User: What is the target, and where does the binder sit on it? These are the sequences.

Target: MSQPQDSEWPSPLPRRGSAEDGRWGGLPTARRRPSTQQIVEDALHSVSGQEANVSGMLLASTDGLVLAADTDAVHLDTVAAMAAAAASIGSQFTDQANVGEASASLFEGDSGHVAVFPVAPRVLLVVFGRKDTTMGLFNIAARNALFLLQQTINEQWALDTRQ

Starting binder: SEIEDFLKKLKKAVDKGDTDEAIDIMKDFVEKNKGKISKPQSFAILIEIMELLPDPDDELYEAIIEVLSNIQ

Predicted structure:
């Protein structure tokens, strides 16, 4: 017994047999009302699927805590902490350089890209780029992902609750 | 700002566990700001509310939906 990749884990089943919530009319369904976090994560997933040069996204607090994620990256807590530090340094740079409020920090590695966007007073969006993407293409994709996320969040709420 | 004042009042009601006050604060915000909130602002409001109310009861959940559906 060495490779535990056999089959499925027992998972808690969604509640079933809930007779009626107006939208469900007694139909069998695995779905209850979505949590706020689930709606946000579904929106992150939808936007990532629309941007070929984006491999994932993470929402973090400016305190370095993970708020929501759609990414295969490991060490999410470390990435969230690094995003908070990057945003703080970026704010100091733009202030000291007298170029206004920080709006983005972009990092290029030999195997990908990362962008950090302040999106609310205490909230950061981290966007991950795919390998073999140029900084120019990644910058466009990451900014479009942010725009799409901000445009589609209410729509995602409707999709997740659709009947 | 009006958004900042709303979030401060909402946090205070949530910290007290006063669900009725939280709902009233959200309804008042919708009434005053219908059609006036940009999509980036609406996104920011959702994320801040998610942090304040990670597991809202059904009444709070419906109030959150009312905010998001009506402020832009």
């Amino acid at each position: 017994m060495s490779q535990p990749q056999d089959s499925e884990w027992p998972s808690p089943l969604p509640r079933r047999g809930s007779a009626e919530d107006g939208r469900w009319g007694g139909l069998p369904t695995a779905r209850r009302r979505p949590s706020t976090q689930q709606i946000v994560e579904d929106a992150l997933h939808s936007v990532s699927g629309q941007e070929a040069n984006v491999s994932g996204m993470l929402l973090a607090s400016t305190d370095g805590l993970v708020l929501a994620a759609d990414t295969d990256a490991v060490h999410l807590d470390t990435v969230a902490a690094m995003a908070a530090a990057a945003a703080s340094i970026g704010s100091q740079f733009t202030d000291q350089a007298n170029v206004g409020e920080a709006s983005a920090s972009l990092f290029e590695g030999d195997s990908g890209h990362v962008a950090v966007f302040p999106v609310a007073p205490r909230v950061l969006l981290v966007v991950f780029g795919r390998k073999d993407t140029t900084m120019g293409l990644f910058n466009i994709a990451a900014r479009n992902a942010l725009f799409l996320l901000q445009q589609t969040i209410n729509e995602q709420w409707a999709l997740d609750t659709r009947q | 700002s009006e958004i900042e004042d709303f979030l401060k009042k909402l946090k205070k009601a949530v910290d007290k566990g006063d669900t009725d006050e939280a709902i009233d604060i959200m309804k008042d915000f919708v009434e005053k700001n219908k059609g006036k909130i940009s999509k980036p602002q609406s996104f920011a409001i959702l994320i801040e509310i998610m942090e304040l109310l990670p597991d809202p009861d059904d009444e709070l959940y419906e109030a959150i939906i009312e905010v998001l559906s009506n402020i832009q």

Model: The target is a Roadblock/LAMTOR2 domain-containing protein from Actinophytocola. Its site is a hydrophobic patch of helix and strand residues, including Val40, Leu67, Val119, Val123, Leu149, Ile153 and Trp157, bordered by Arg33, Arg122 and Asn154. The 72-residue minibinder meets it mainly with helices 3 and 4. Every structure and outcome here is computed, not measured.

User: Would the K39P variant bind better or worse than the starting design?

Model: Worse, by prediction. The binder's Lys39, in helix 3, rests against the target's Gln151, and with proline no reliable complex emerges. Proline removes the long side chain and restricts the backbone, and either could matter.

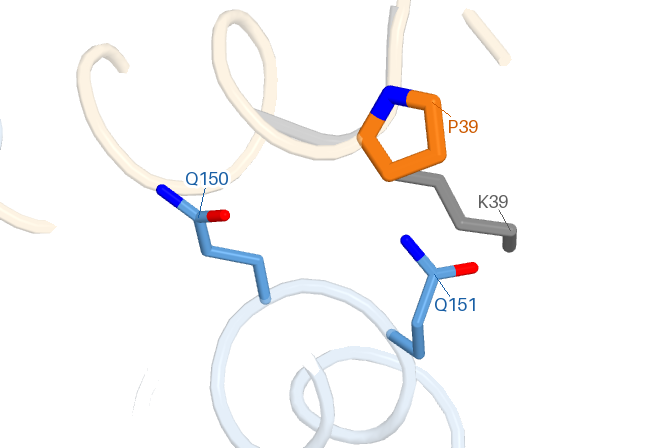
K39P laid onto the earlier pose near Gln150 and Gln151, with the old side chain gray, the new one orange and target residues blue. These views use one predicted model apiece and draw its polar contacts as dashes; the text counts only contacts that most of the models share.

User: Does E48D undermine what the running best does well?

Model: Yes, predicted binding falls sharply. Glu48 in binder helix 3 only grazes the target's Ala120 through Val123, yet with aspartate the binder has no dependable placement. Such light contacts hardly explain that, though aspartate's lower helix propensity may contribute.

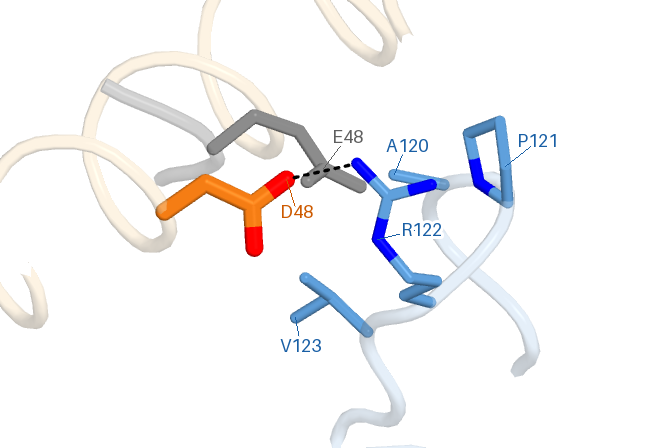
E48D beside target Ala120, Pro121, Arg122 and Val123.

User: Does the E51K variant bind more tightly or more loosely?

Model: Far more loosely, as modelled. Glu51 in binder helix 3 lies against the target's Leu67 and forms a salt bridge with its Arg122. With lysine the docking becomes uncertain, plausibly because a positive charge now faces that arginine.

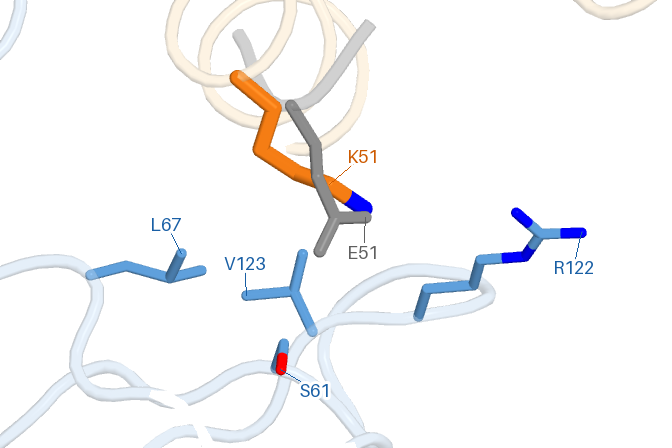
E51K with target Ser61, Leu67, Arg122 and Val123.

User: Does S69P leave the target bound more firmly?

Model: Yes, more firmly in the prediction, so S69P enters the running best. Neither serine nor proline at this helix 4 position makes steady contact with the target, and the binder's Tyr61 loses its packing against target Trp157. The contacts do not explain the gain.

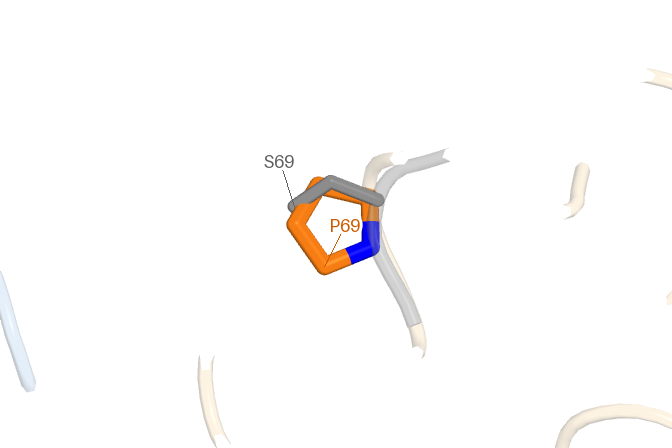
S69P, with no target residue close enough to draw.

User: Could F43M boost affinity?

Model: No, it is expected to reduce it. The binder's Phe43 reaches from helix 3 to target Leu59, Val119, Leu149, Gln150 and Ile153. Methionine keeps all but Leu59, while the pose shifts and binder Ile47 leaves target Val40. A flexible chain probably fills this pocket less well than a flat ring.

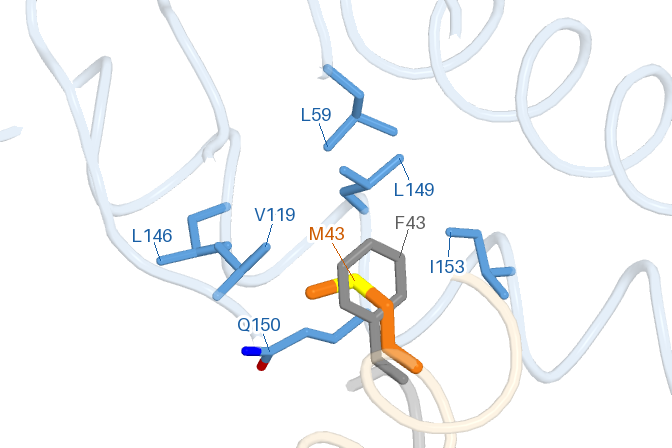
F43M among target Leu59, Val119, Leu146, Leu149, Gln150 and Ile153.

User: K39V: keep or toss?

Model: Toss; predicted binding worsens. Valine touches target Gln150 where lysine touches Gln151. Further along the helix, binder Phe43 loses target Leu59, and binder Met50 loses target Gln37 and Leu67. Valine, like proline, is shorter than lysine and less suited to a helix, which may alter how helix 3 sits.

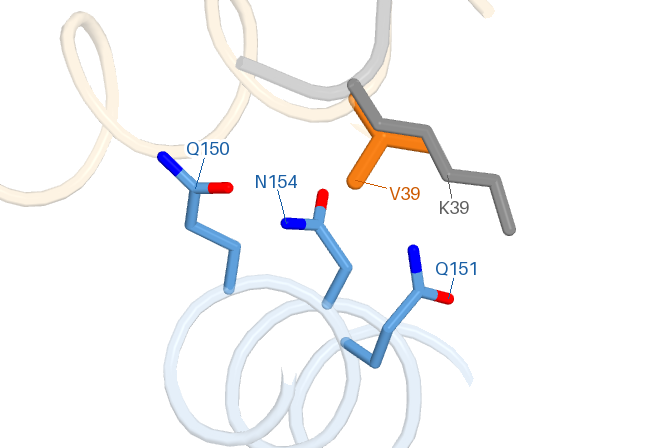
K39V near target Gln150, Gln151 and Asn154.

User: Would M50Y+E51D bind better or worse than the running best?

Model: Far worse, by prediction. In binder helix 3, Met50 nestles among target Thr36, Gln37, Val40 and Leu67, while Glu51 pairs with target Arg122. The variant finds no convincing pose. Tyrosine may be too bulky, or aspartate may weaken the helix, but their effects cannot be separated.

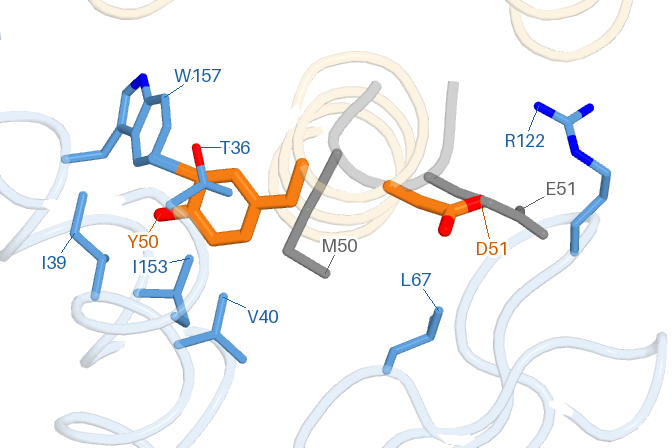
M50Y+E51D with target residues including Thr36, Val40, Leu67 and Arg122.

User: Does M50Q undermine the running best?

Model: Yes, severely in the model, and the binder can no longer be placed with confidence. Glutamine is about as long as methionine, so polarity is the likelier problem: an amide is costly to bury against the target's Val40 and Leu67.

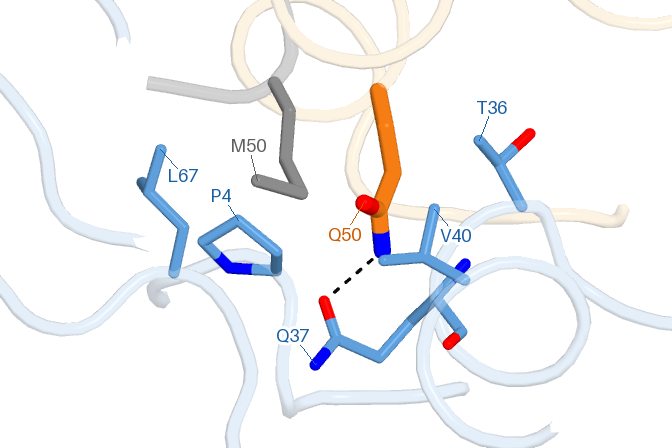
M50Q with target residues including Thr36, Gln37, Val40 and Leu67.

User: Is binding tighter or looser with F43Y+L68S?

Model: Much looser, as predicted, with no trustworthy pose. Tyrosine adds a hydroxyl to the largely hydrophobic pocket around binder Phe43, and serine replaces the helix 4 leucine that leans on target Asn154. Either mutation, or both, could be responsible.

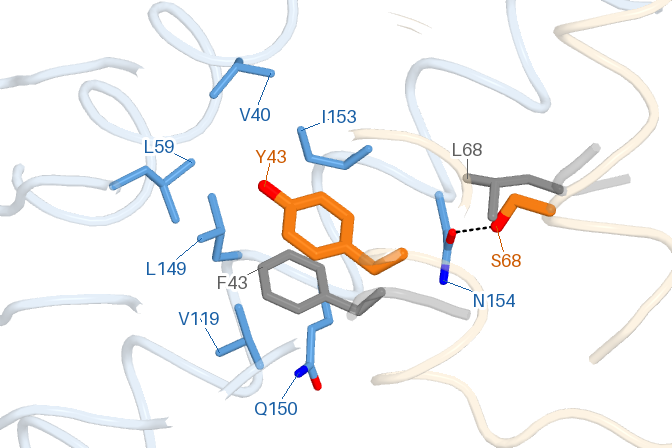
F43Y+L68S with target residues including Leu59, Val119, Ile153 and Asn154.

User: Does F43W hold the target more firmly?

Model: No, far less firmly in the prediction. Phenylalanine fits among target Leu59, Val119, Leu149 and Ile153, whereas tryptophan yields no reliable arrangement. Alongside the methionine result, this suggests a pocket that selects for size and shape as well as hydrophobicity.

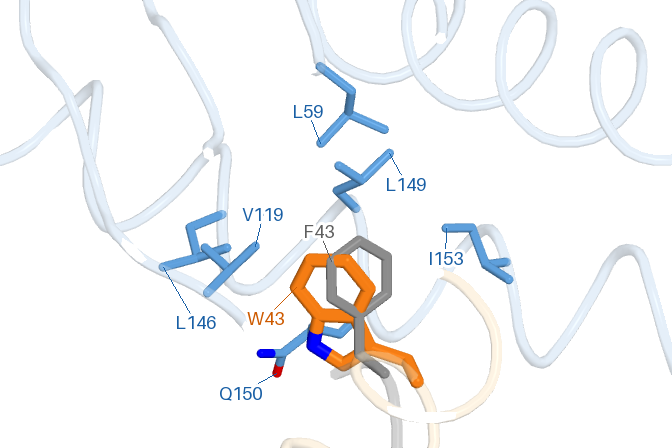
F43W among target Leu59, Val119, Leu146, Leu149, Gln150 and Ile153.

User: Could E59F+E62G boost binding?

Model: No, computed binding drops. Neither helix 4 position touches the target steadily before or after, yet the pose moves. Binder Glu4 gains target Pro121, and binder Lys39 and Ser42 hydrogen-bond to target Asn154. However, binder Phe43, Leu46 and Ile47 lose target Leu59, Ile153 and Val40, respectively. The new peripheral contacts apparently do not repay the lost central packing, and glycine may also loosen the helix.

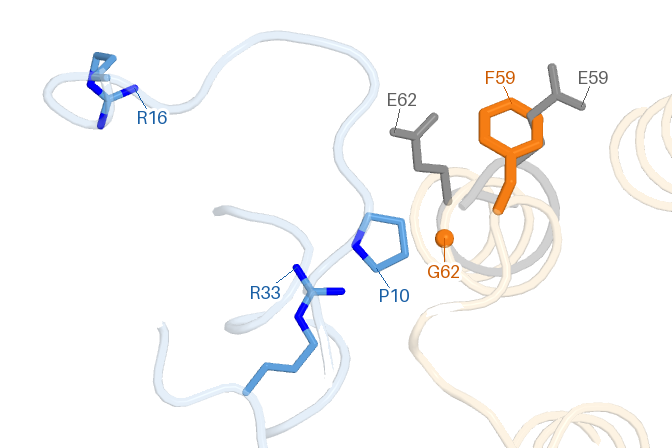
E59F+E62G with target Pro10, Arg16 and Arg33.

User: K8N+E51A: keep or toss?

Model: Keep; predicted binding improves greatly, and both mutations join S69P in the running best. In binder helix 1, Lys8 has no steady contact, but Asn8 hydrogen-bonds to target Arg122. Binder Ala51 gives up the salt bridge to that arginine while still touching target Leu67.

Binder Glu48 now lies against Arg122, and the backbone of binder loop residues Leu53 and Pro54 hydrogen-bonds to target Thr36. These gains seem to outweigh binder Phe43 losing target Leu59 and binder Tyr61 losing its bond to target Pro34. Neither mutation can take sole credit, but the salt bridge appears dispensable here.

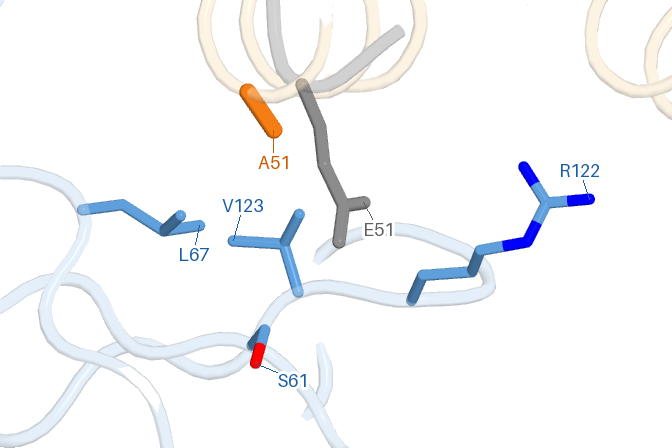
E51A with target Ser61, Leu67, Arg122 and Val123.

User: Would P56A bind better or worse than the running best?

Model: Far worse, as modelled. Pro56 in the binder's loop touches target Thr36 and bonds through its backbone to target Arg33, and alanine holds neither contact. Binder Leu53 and Pro54 also lose their backbone bonds to the target's Thr36–Gln37 stretch, although binder Lys39 and Ser42 gain bonds to target Asn154. Proline's rigid ring probably holds the loop in its binding shape.

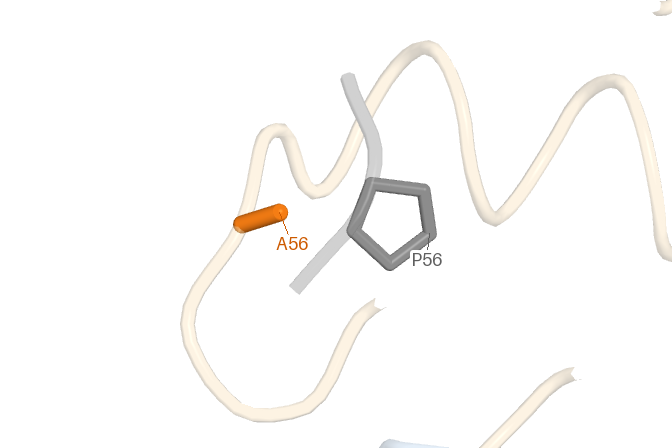
P56A, with the old binder laid onto the new pose and no target residue close enough to draw.

User: Does V67I undermine anything?

Model: No, it is predicted to keep pace, and the running best retains valine. Neither side chain at this helix 4 position engages the target steadily, which fits an extra carbon making little difference.

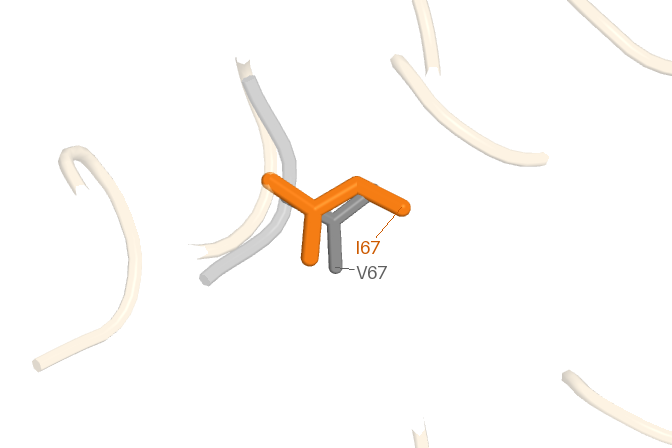
V67I, with no target residue near enough to show.

User: Does Y61Q bind more tightly or more loosely?

Model: Far more loosely, by prediction. Tyr61 in binder helix 4 lies against target Arg33. Glutamine instead touches target Ser35 and hydrogen-bonds to its Pro34 backbone and Thr36. The pose shifts, and although binder Leu46 gains target Thr36, binder Leu53 and Pro54 lose their backbone bonds to the target. Glutamine's new bonds seem to come at the loop's expense.

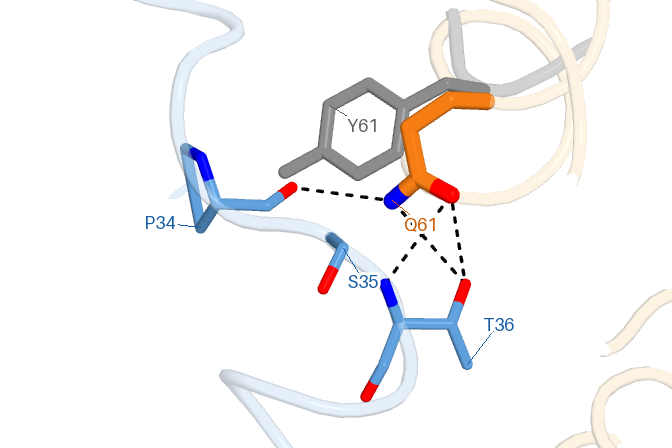
Y61Q near target Pro34, Ser35 and Thr36, with the old binder laid onto the new pose.

User: Does S42K leave the target more firmly bound?

Model: Yes, in the prediction, and it is added to the running best. Ser42 in binder helix 3 has no steady contact, whereas lysine lies along target Asn154 and hydrogen-bonds to its backbone, presumably thanks to its longer reach. The backbones of binder Lys39 and Phe43 also bond to Asn154, and binder Tyr61 regains target Pro34. In exchange, binder Leu68 leaves target Trp157, and binder Gln72 loses its bond to Asn154.

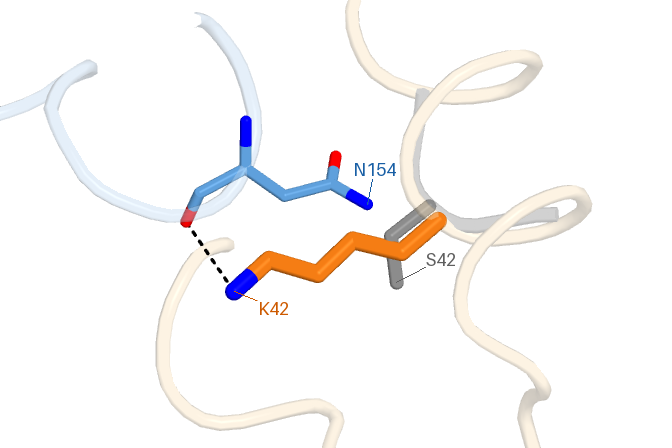
S42K beside target Asn154.

User: Could M50L+I65D boost affinity?

Model: No, expected affinity falls steeply. At binder position 50, leucine keeps target Thr36 and Val40 but trades Gln37 and Leu67 for Trp157. Ile65 in binder helix 4 covers target Trp157 and Ala158, while aspartate only brushes Trp157. Binder Tyr61 also loses its bond to target Pro34. A charge beside that hydrophobic surface and leucine's branched shape are both plausible causes, and neither is isolated.

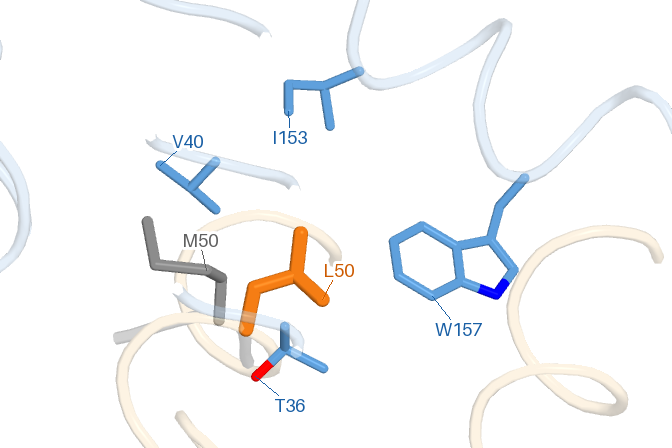
M50L near target Thr36, Val40, Ile153 and Trp157, with the old binder laid onto the new pose.

User: P56Y: keep or toss?

Model: Toss; predicted binding is much worse. Tyrosine preserves the backbone bond to target Arg33 but not the packing against Thr36. Binder Leu53 and Pro54 lose bonds to that threonine, and binder Met50 loses target Gln37. With small and large replacements both failing, proline's backbone constraint looks like the important feature.

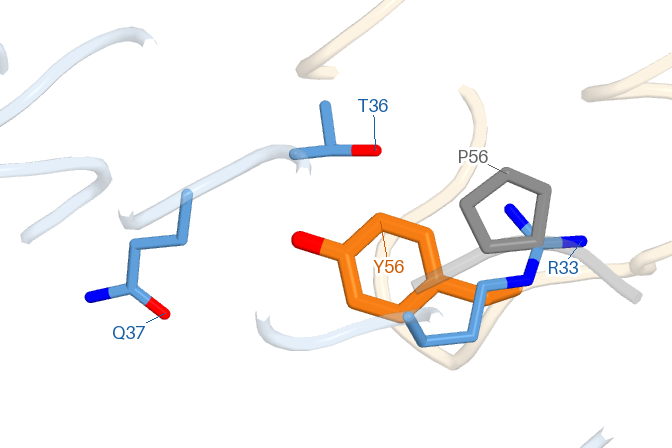
P56Y with target Arg33, Thr36 and Gln37.

User: Which design is best overall?

Model: The one carrying K8N+S42K+E51A+S69P. It is predicted to bind far better than the start, with a confidently modelled interface in which its Pro69 now touches target Ala158.

Final binder: SEIEDFLNKLKKAVDKGDTDEAIDIMKDFVEKNKGKISKPQKFAILIEIMALLPDPDDELYEAIIEVLPNIQ

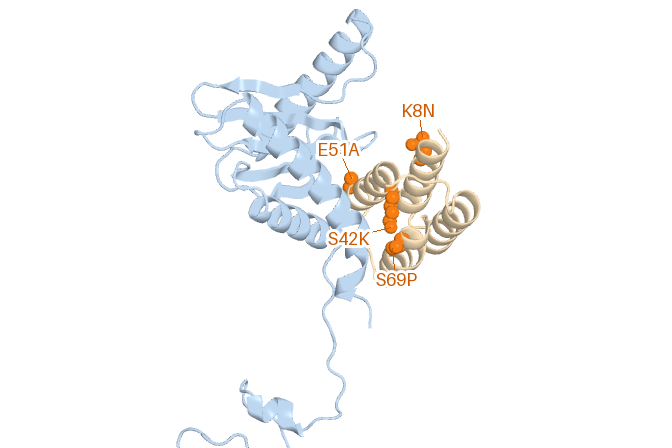
The whole final complex, with the target pale blue, the binder pale orange and side chains that differ from the start as orange spheres.

User: What does this target want from a binder?

Model: The predictions favor a closely fitted hydrophobic face on binder helix 3. Phe43 suits the pocket at target Val119, Leu149 and Ile153, and unbranched, nonpolar Met50 reaches target Val40 and Leu67, with binder Leu46 and Ile47 packing between them. On helix 4, they favor aromatic Tyr61 against target Arg33, with hydrophobic Ile64 and Ile65 over target Trp157. In the loop, they favor Pro56, which appears to position the backbone for bonding to target Thr36 and Gln37.

At the edges, they favor a long Lys42 reaching target Asn154, Glu48 beside target Arg122, and small Ala51 together with Asn8. Pro69 helps for reasons that remain unclear.

They disfavor methionine or tryptophan at binder position 43, glutamine at 50 or 61, aspartate at 48, lysine at 51, proline or valine at 39, and replacing Pro56. New hydrogen bonds tend not to improve predicted binding when central packing or the loop's backbone bonds are lost along the way.